Nanobody designs against a Rothia winged helix-turn-helix protein

The starting design is a 114-residue nanobody that sits on a helical face of the target, a winged helix-turn-helix domain-containing protein from Rothia, using all three CDRs and part of its framework. Structures and binding changes alike come from computer modelling, not measurement.

Target sequence, possibly a single domain: MSPEPVLSEPSPLPKLHEFMPAVLSYLSDGSVRTSKEIRSAVAEALGLSSRQLAAKLPSGRLVYADRTYWAYKYLEQWGAVKSPQHAHFVIMDKGRGLMVGMHYRRGGCQ

Starting nanobody: QVQLQESGGGLVQAGGSLRLSCAASGSSISDLPVGWYRQAPGKQREFVAISLGPAPYYAGSVKGRFTISRDNAKNTVYLQMNSLEPEDTAVYYCNVGLDRRFYWGQGTQVTVSA

Numbering is sequential along each chain, not by an antibody scheme. CDR1 lies against target Leu16 and Tyr74, CDR2 covers His17, Met20 and Trp78, and CDR3 reaches from Arg61 to Gln77. Replacements are all in the binder, and each mutant is made from and compared with the template, the best design so far.

Mutant 1. P33Y with R101P is predicted to be very damaging. Binder Pro33 rests on target Leu16 and Tyr74, while Arg101 only grazes target Trp70. The mutant has no reliable placement, and either the bulky tyrosine or proline's constraint on CDR3 could be responsible.

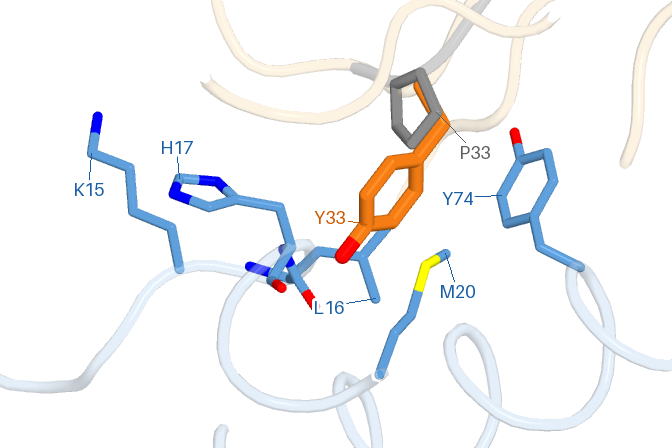
P33Y laid onto the template's pose near target Leu16 and Tyr74, with the old side chain gray, the new one orange and target residues blue. These views use one predicted model apiece and draw its polar contacts as dashes; the description keeps to bonds found in a majority of the models.

Mutant 2. P33L alone scores below the template. Proline packs against target Leu16 and Tyr74 and makes a backbone hydrogen bond to the latter. Leucine is also nonpolar, but the model cannot place this mutant with confidence, so contacts offer no explanation.

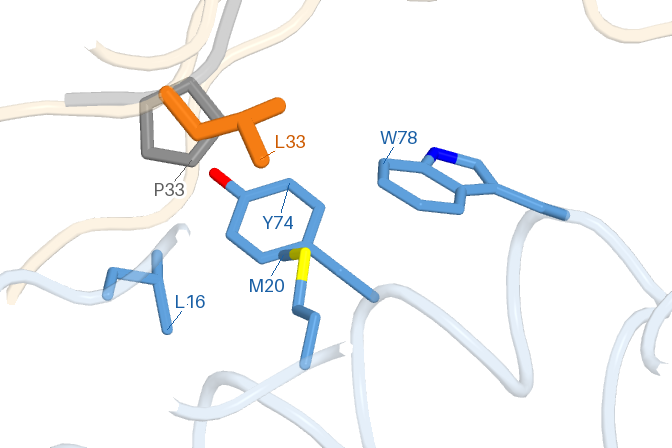
P33L with target Leu16, Met20, Tyr74 and Trp78.

Mutant 3. S30N with G53S is predicted to improve binding and becomes the template. Position 30 in CDR1 makes no lasting contact either way. In CDR2, Gly53 hardly reaches target His17, whereas Ser53 forms a backbone hydrogen bond to it, although binder Leu52 loses its packing there. That bond may explain the gain, but neither replacement is tested alone.

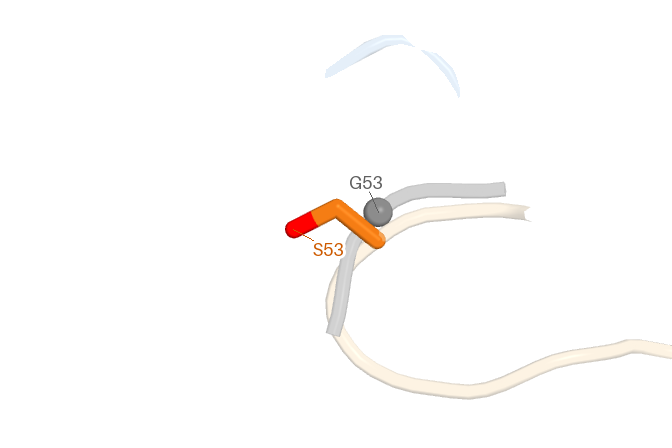
G53S with the old binder laid onto the new pose and no target residue near enough to draw.

Mutant 4. S27A with R100G scores far below the template, with no dependable pose. Binder Ser27 has no steady contact, but Arg100 in CDR3 packs against target Arg61 and Tyr69. Losing that long side chain is the likelier cause.

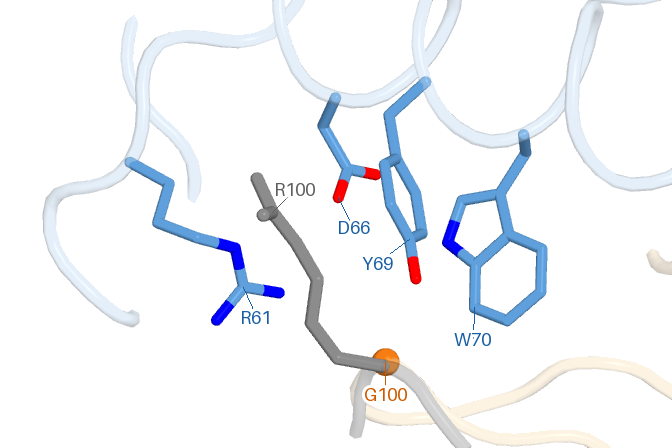
R100G with target Arg61, Asp66, Tyr69 and Trp70.

Mutant 5. L32F with L98T is predicted to bind much worse. Binder Leu32 makes no stable contact, and binder Leu98 only brushes target Trp70. The mutant's position is uncertain. These leucines may support the shapes of CDR1 and CDR3, but the contacts do not explain the loss.

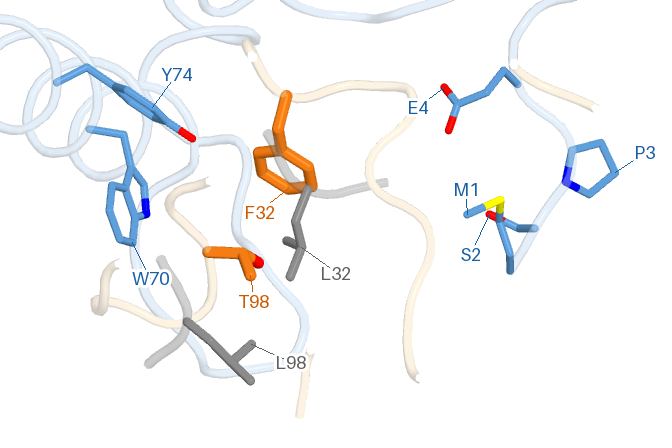
L98T and L32F with target Met1 to Glu4, Trp70 and Tyr74.

Mutant 6. D31Y with D99Y is predicted to be harmless but no help, and the template stays. Both aspartates have little or no contact. Binder Tyr31 reaches target Glu9, Tyr99 lies on target Met1 to Pro3, and binder Pro33 picks up target Leu7. This N-terminal stretch may be too flexible to reward packing.

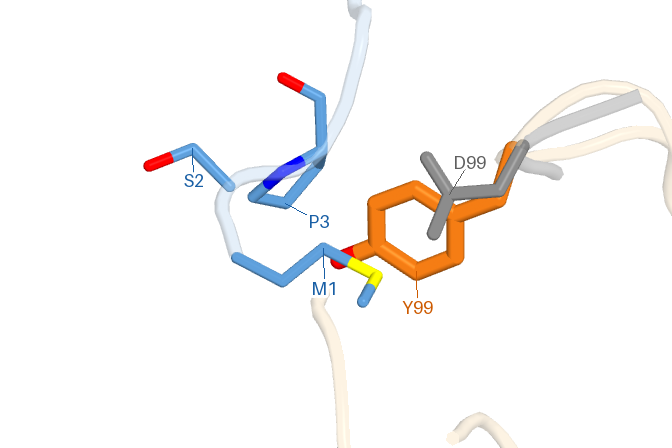
D99Y with target Met1, Ser2 and Pro3.

Mutant 7. Y57R with F102R is predicted to be advantageous, and both are carried forward. In CDR2, Arg57 keeps tyrosine's contact with target Trp78, loses target Leu98 and comes near the like charge of target Arg105. In CDR3, Phe102 packs on target Trp70, Lys73, Tyr74 and Gln77, while Arg102 keeps Trp70 and hydrogen-bonds to Gln77. The pose shifts: binder Pro33 leaves target Tyr74, and binder Asp99 gains packing with target Leu57, a hydrogen bond to Ser59 and a salt bridge to Arg61. The benefit may come from this new seating as a whole.

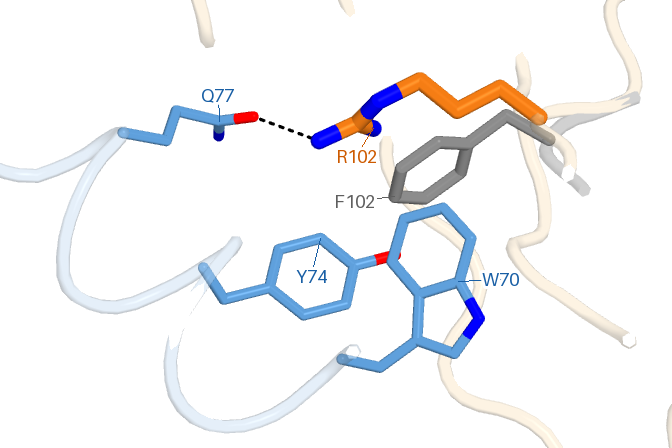
F102R with target Trp70, Tyr74 and Gln77, the old binder laid onto the new pose.

Mutant 8. G97F is predicted to impair binding severely. Binder Gly97 in CDR3 just touches target Trp70 and Tyr74, and with phenylalanine no convincing pose emerges. There is probably no room for another ring beside these two.

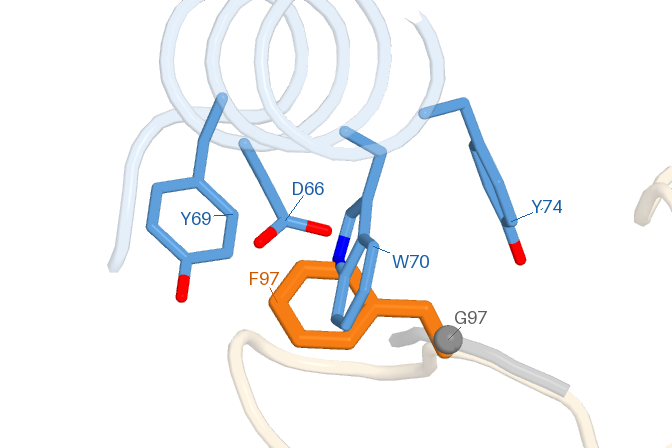
G97F laid onto the template's pose near target Asp66, Tyr69, Trp70 and Tyr74.

Mutant 9. P54I is predicted to be harmful. Both side chains pack on target His17. Binder Ser53 gains a hydrogen bond to that histidine, while framework Tyr37 loses packing on target Gln77. Proline may hold the CDR2 turn in a more useful shape.

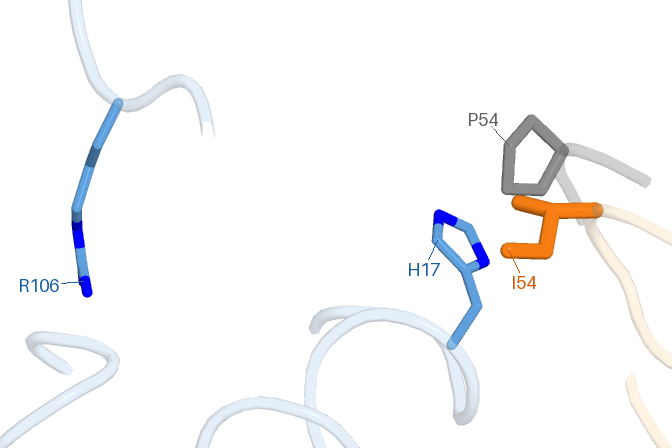
P54I with target His17 and Arg106.

Mutant 10. R100K scores above the template and replaces it. Like arginine, lysine packs on target Arg61 and Tyr69 and makes a backbone hydrogen bond to Asp66, while binder Asp99 loses its salt bridge to Arg61. A slimmer positive group may sit more easily beside that arginine, but the contacts show no clear reason for the gain.

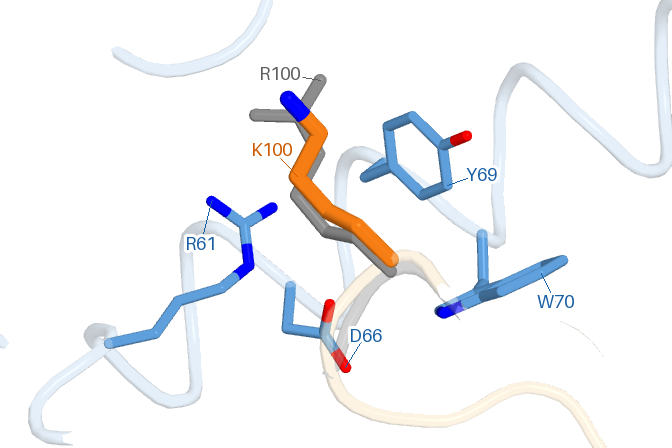
R100K with target Arg61, Asp66, Tyr69 and Trp70.

Mutant 11. G97S with R101A is predicted to be tolerated, scoring level with the template, and is not kept. Where glycine makes only slight contact, Ser97 packs on target Trp70 and Tyr74 and hydrogen-bonds to Tyr74. Binder position 101 still only skims Trp70. A small side chain thus seems to fit at 97.

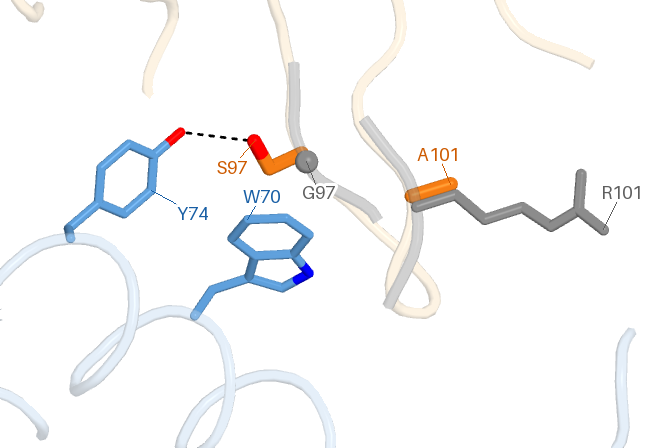
G97S and R101A with target Trp70 and Tyr74.

Mutant 12. P33L, now on a different template, is predicted to bind better and is kept. Proline here touches only target Leu16, whereas leucine also packs on Tyr74 and restores the backbone hydrogen bond to it. Binder Asp31 gains a salt bridge to target Arg67, and binder Leu52 returns to target His17. The same replacement scored lower in mutant 2, so the intervening changes, perhaps through the shifted pose, appear to determine its value.

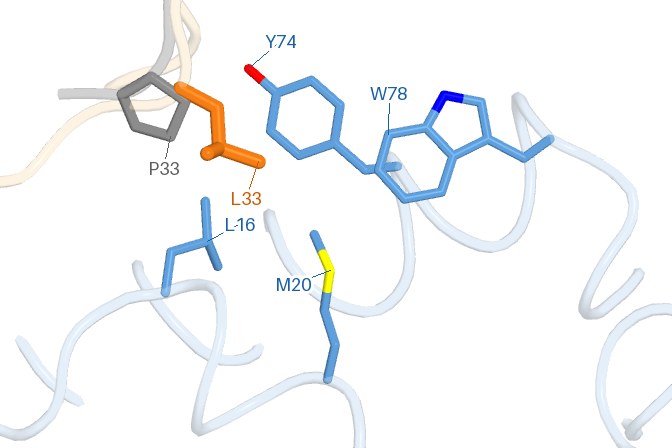
P33L with target Leu16, Met20, Tyr74 and Trp78.

Mutant 13. L52N with L98S is predicted to be highly damaging and leaves the pose unresolved. Binder Leu52 covers target His17, Met20 and Trp78, and binder Leu98 packs on target Leu57. Polar side chains probably serve these largely nonpolar contacts poorly, though the two effects cannot be separated.

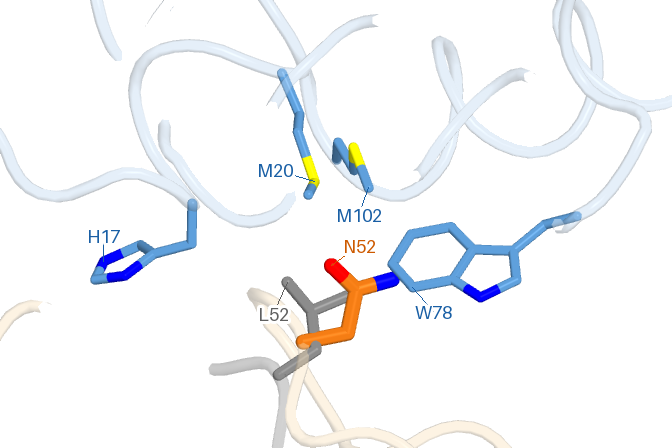
L52N laid onto the template's pose near target His17, Met20, Trp78 and Met102.

Mutant 14. L33Q is predicted to bind worse. Glutamine keeps target Leu16 but loses both the packing and the backbone bond with Tyr74, and binder Leu52 comes off target His17. An amide seems a poor match for this hydrophobic spot.

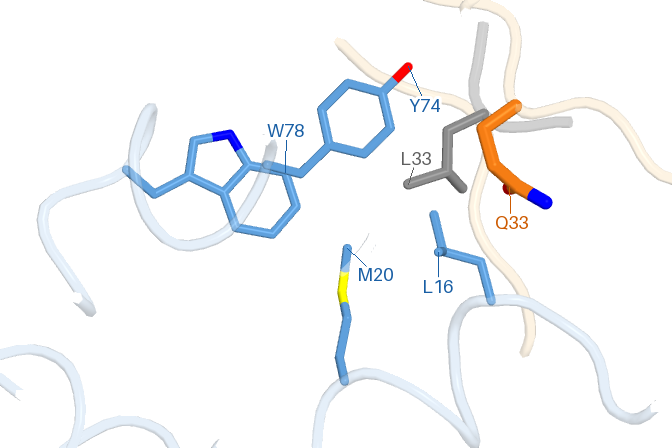
L33Q with target Leu16, Met20, Tyr74 and Trp78.

Mutant 15. L33I also scores below the template. Isoleucine keeps target Leu16 and Tyr74 and adds Met20, but the backbone bond to Tyr74 goes, and binder Asp31 moves its packing from target Arg67 to Lys15. Branching next to the backbone may disturb that bond, suggesting that shape matters as well as hydrophobicity.

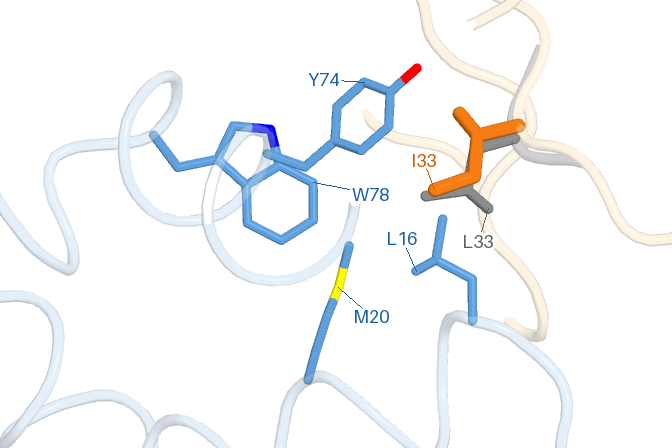
L33I with target Leu16, Met20, Tyr74 and Trp78.

Mutant 16. P54Y with R102V is predicted to impair binding greatly. Binder Pro54 now has no steady contact. Tyr54 packs on target His17, while binder Leu52 and Ser53 stop doing so, though Ser53 gains a hydrogen bond there. Val102 keeps target Trp70 but cannot make arginine's hydrogen bond to Gln77. Either replacement could account for the loss.

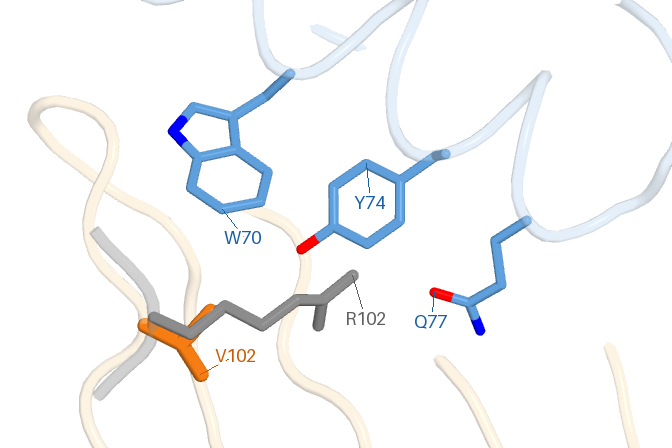
R102V with target Trp70, Tyr74 and Gln77.

Mutant 17. R57Y, a return to the starting residue, scores far below the template. Arginine here lies along target Trp78 and Leu98. Tyrosine keeps Trp78 and hydrogen-bonds to target Lys94 but loses Leu98, and binder Leu33 loses its backbone bond to target Tyr74. Arginine's flexible chain and ability to stack on tryptophan may suit the current pose better.

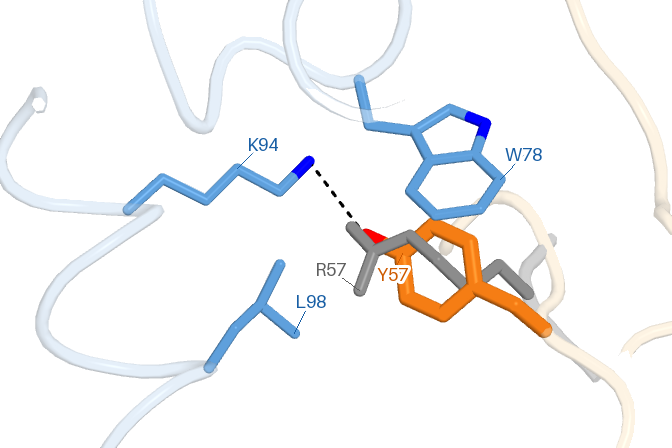
R57Y with target Trp78, Lys94 and Leu98.

The best design is mutant 12, which carries S30N, P33L, G53S, Y57R, R100K and F102R. It has a confidently modelled interface and is predicted to bind far better than the start.

Final nanobody: QVQLQESGGGLVQAGGSLRLSCAASGSSINDLLVGWYRQAPGKQREFVAISLSPAPRYAGSVKGRFTISRDNAKNTVYLQMNSLEPEDTAVYYCNVGLDKRRYWGQGTQVTVSA

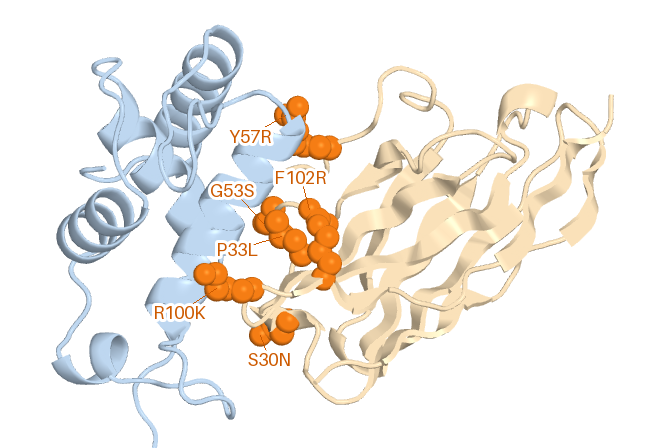
The final complex, with the target pale blue, the binder pale orange and the side chains that differ from the start as orange spheres.

The predictions favor nonpolar cover for target Leu16, His17, Met20, Tyr74 and Trp78, supplied by binder Leu33, Ile50 and Leu52. In the final pose, position 33 does best as leucine, with its backbone bonded to Tyr74. Around this core, the favored design has Arg57 along target Trp78, Tyr37 and Arg102 hydrogen-bonding to target Gln77, and Asp31 pairing with target Lys15 and Arg67. In CDR3, Leu98 and Asp99 meet the target's Leu57 and Ser59, and position 100 prefers lysine to arginine against target Arg61 and Tyr69.

The predictions also favor keeping proline at 54 and a small residue at 97. They weigh against a ring at 97, tyrosine at 57 in the final pose, glutamine or isoleucine at 33 and, on evidence from paired replacements only, polar residues at 52 and 98 or short ones at 100 and 102. Extra packing on the target's N-terminus brings no predicted benefit.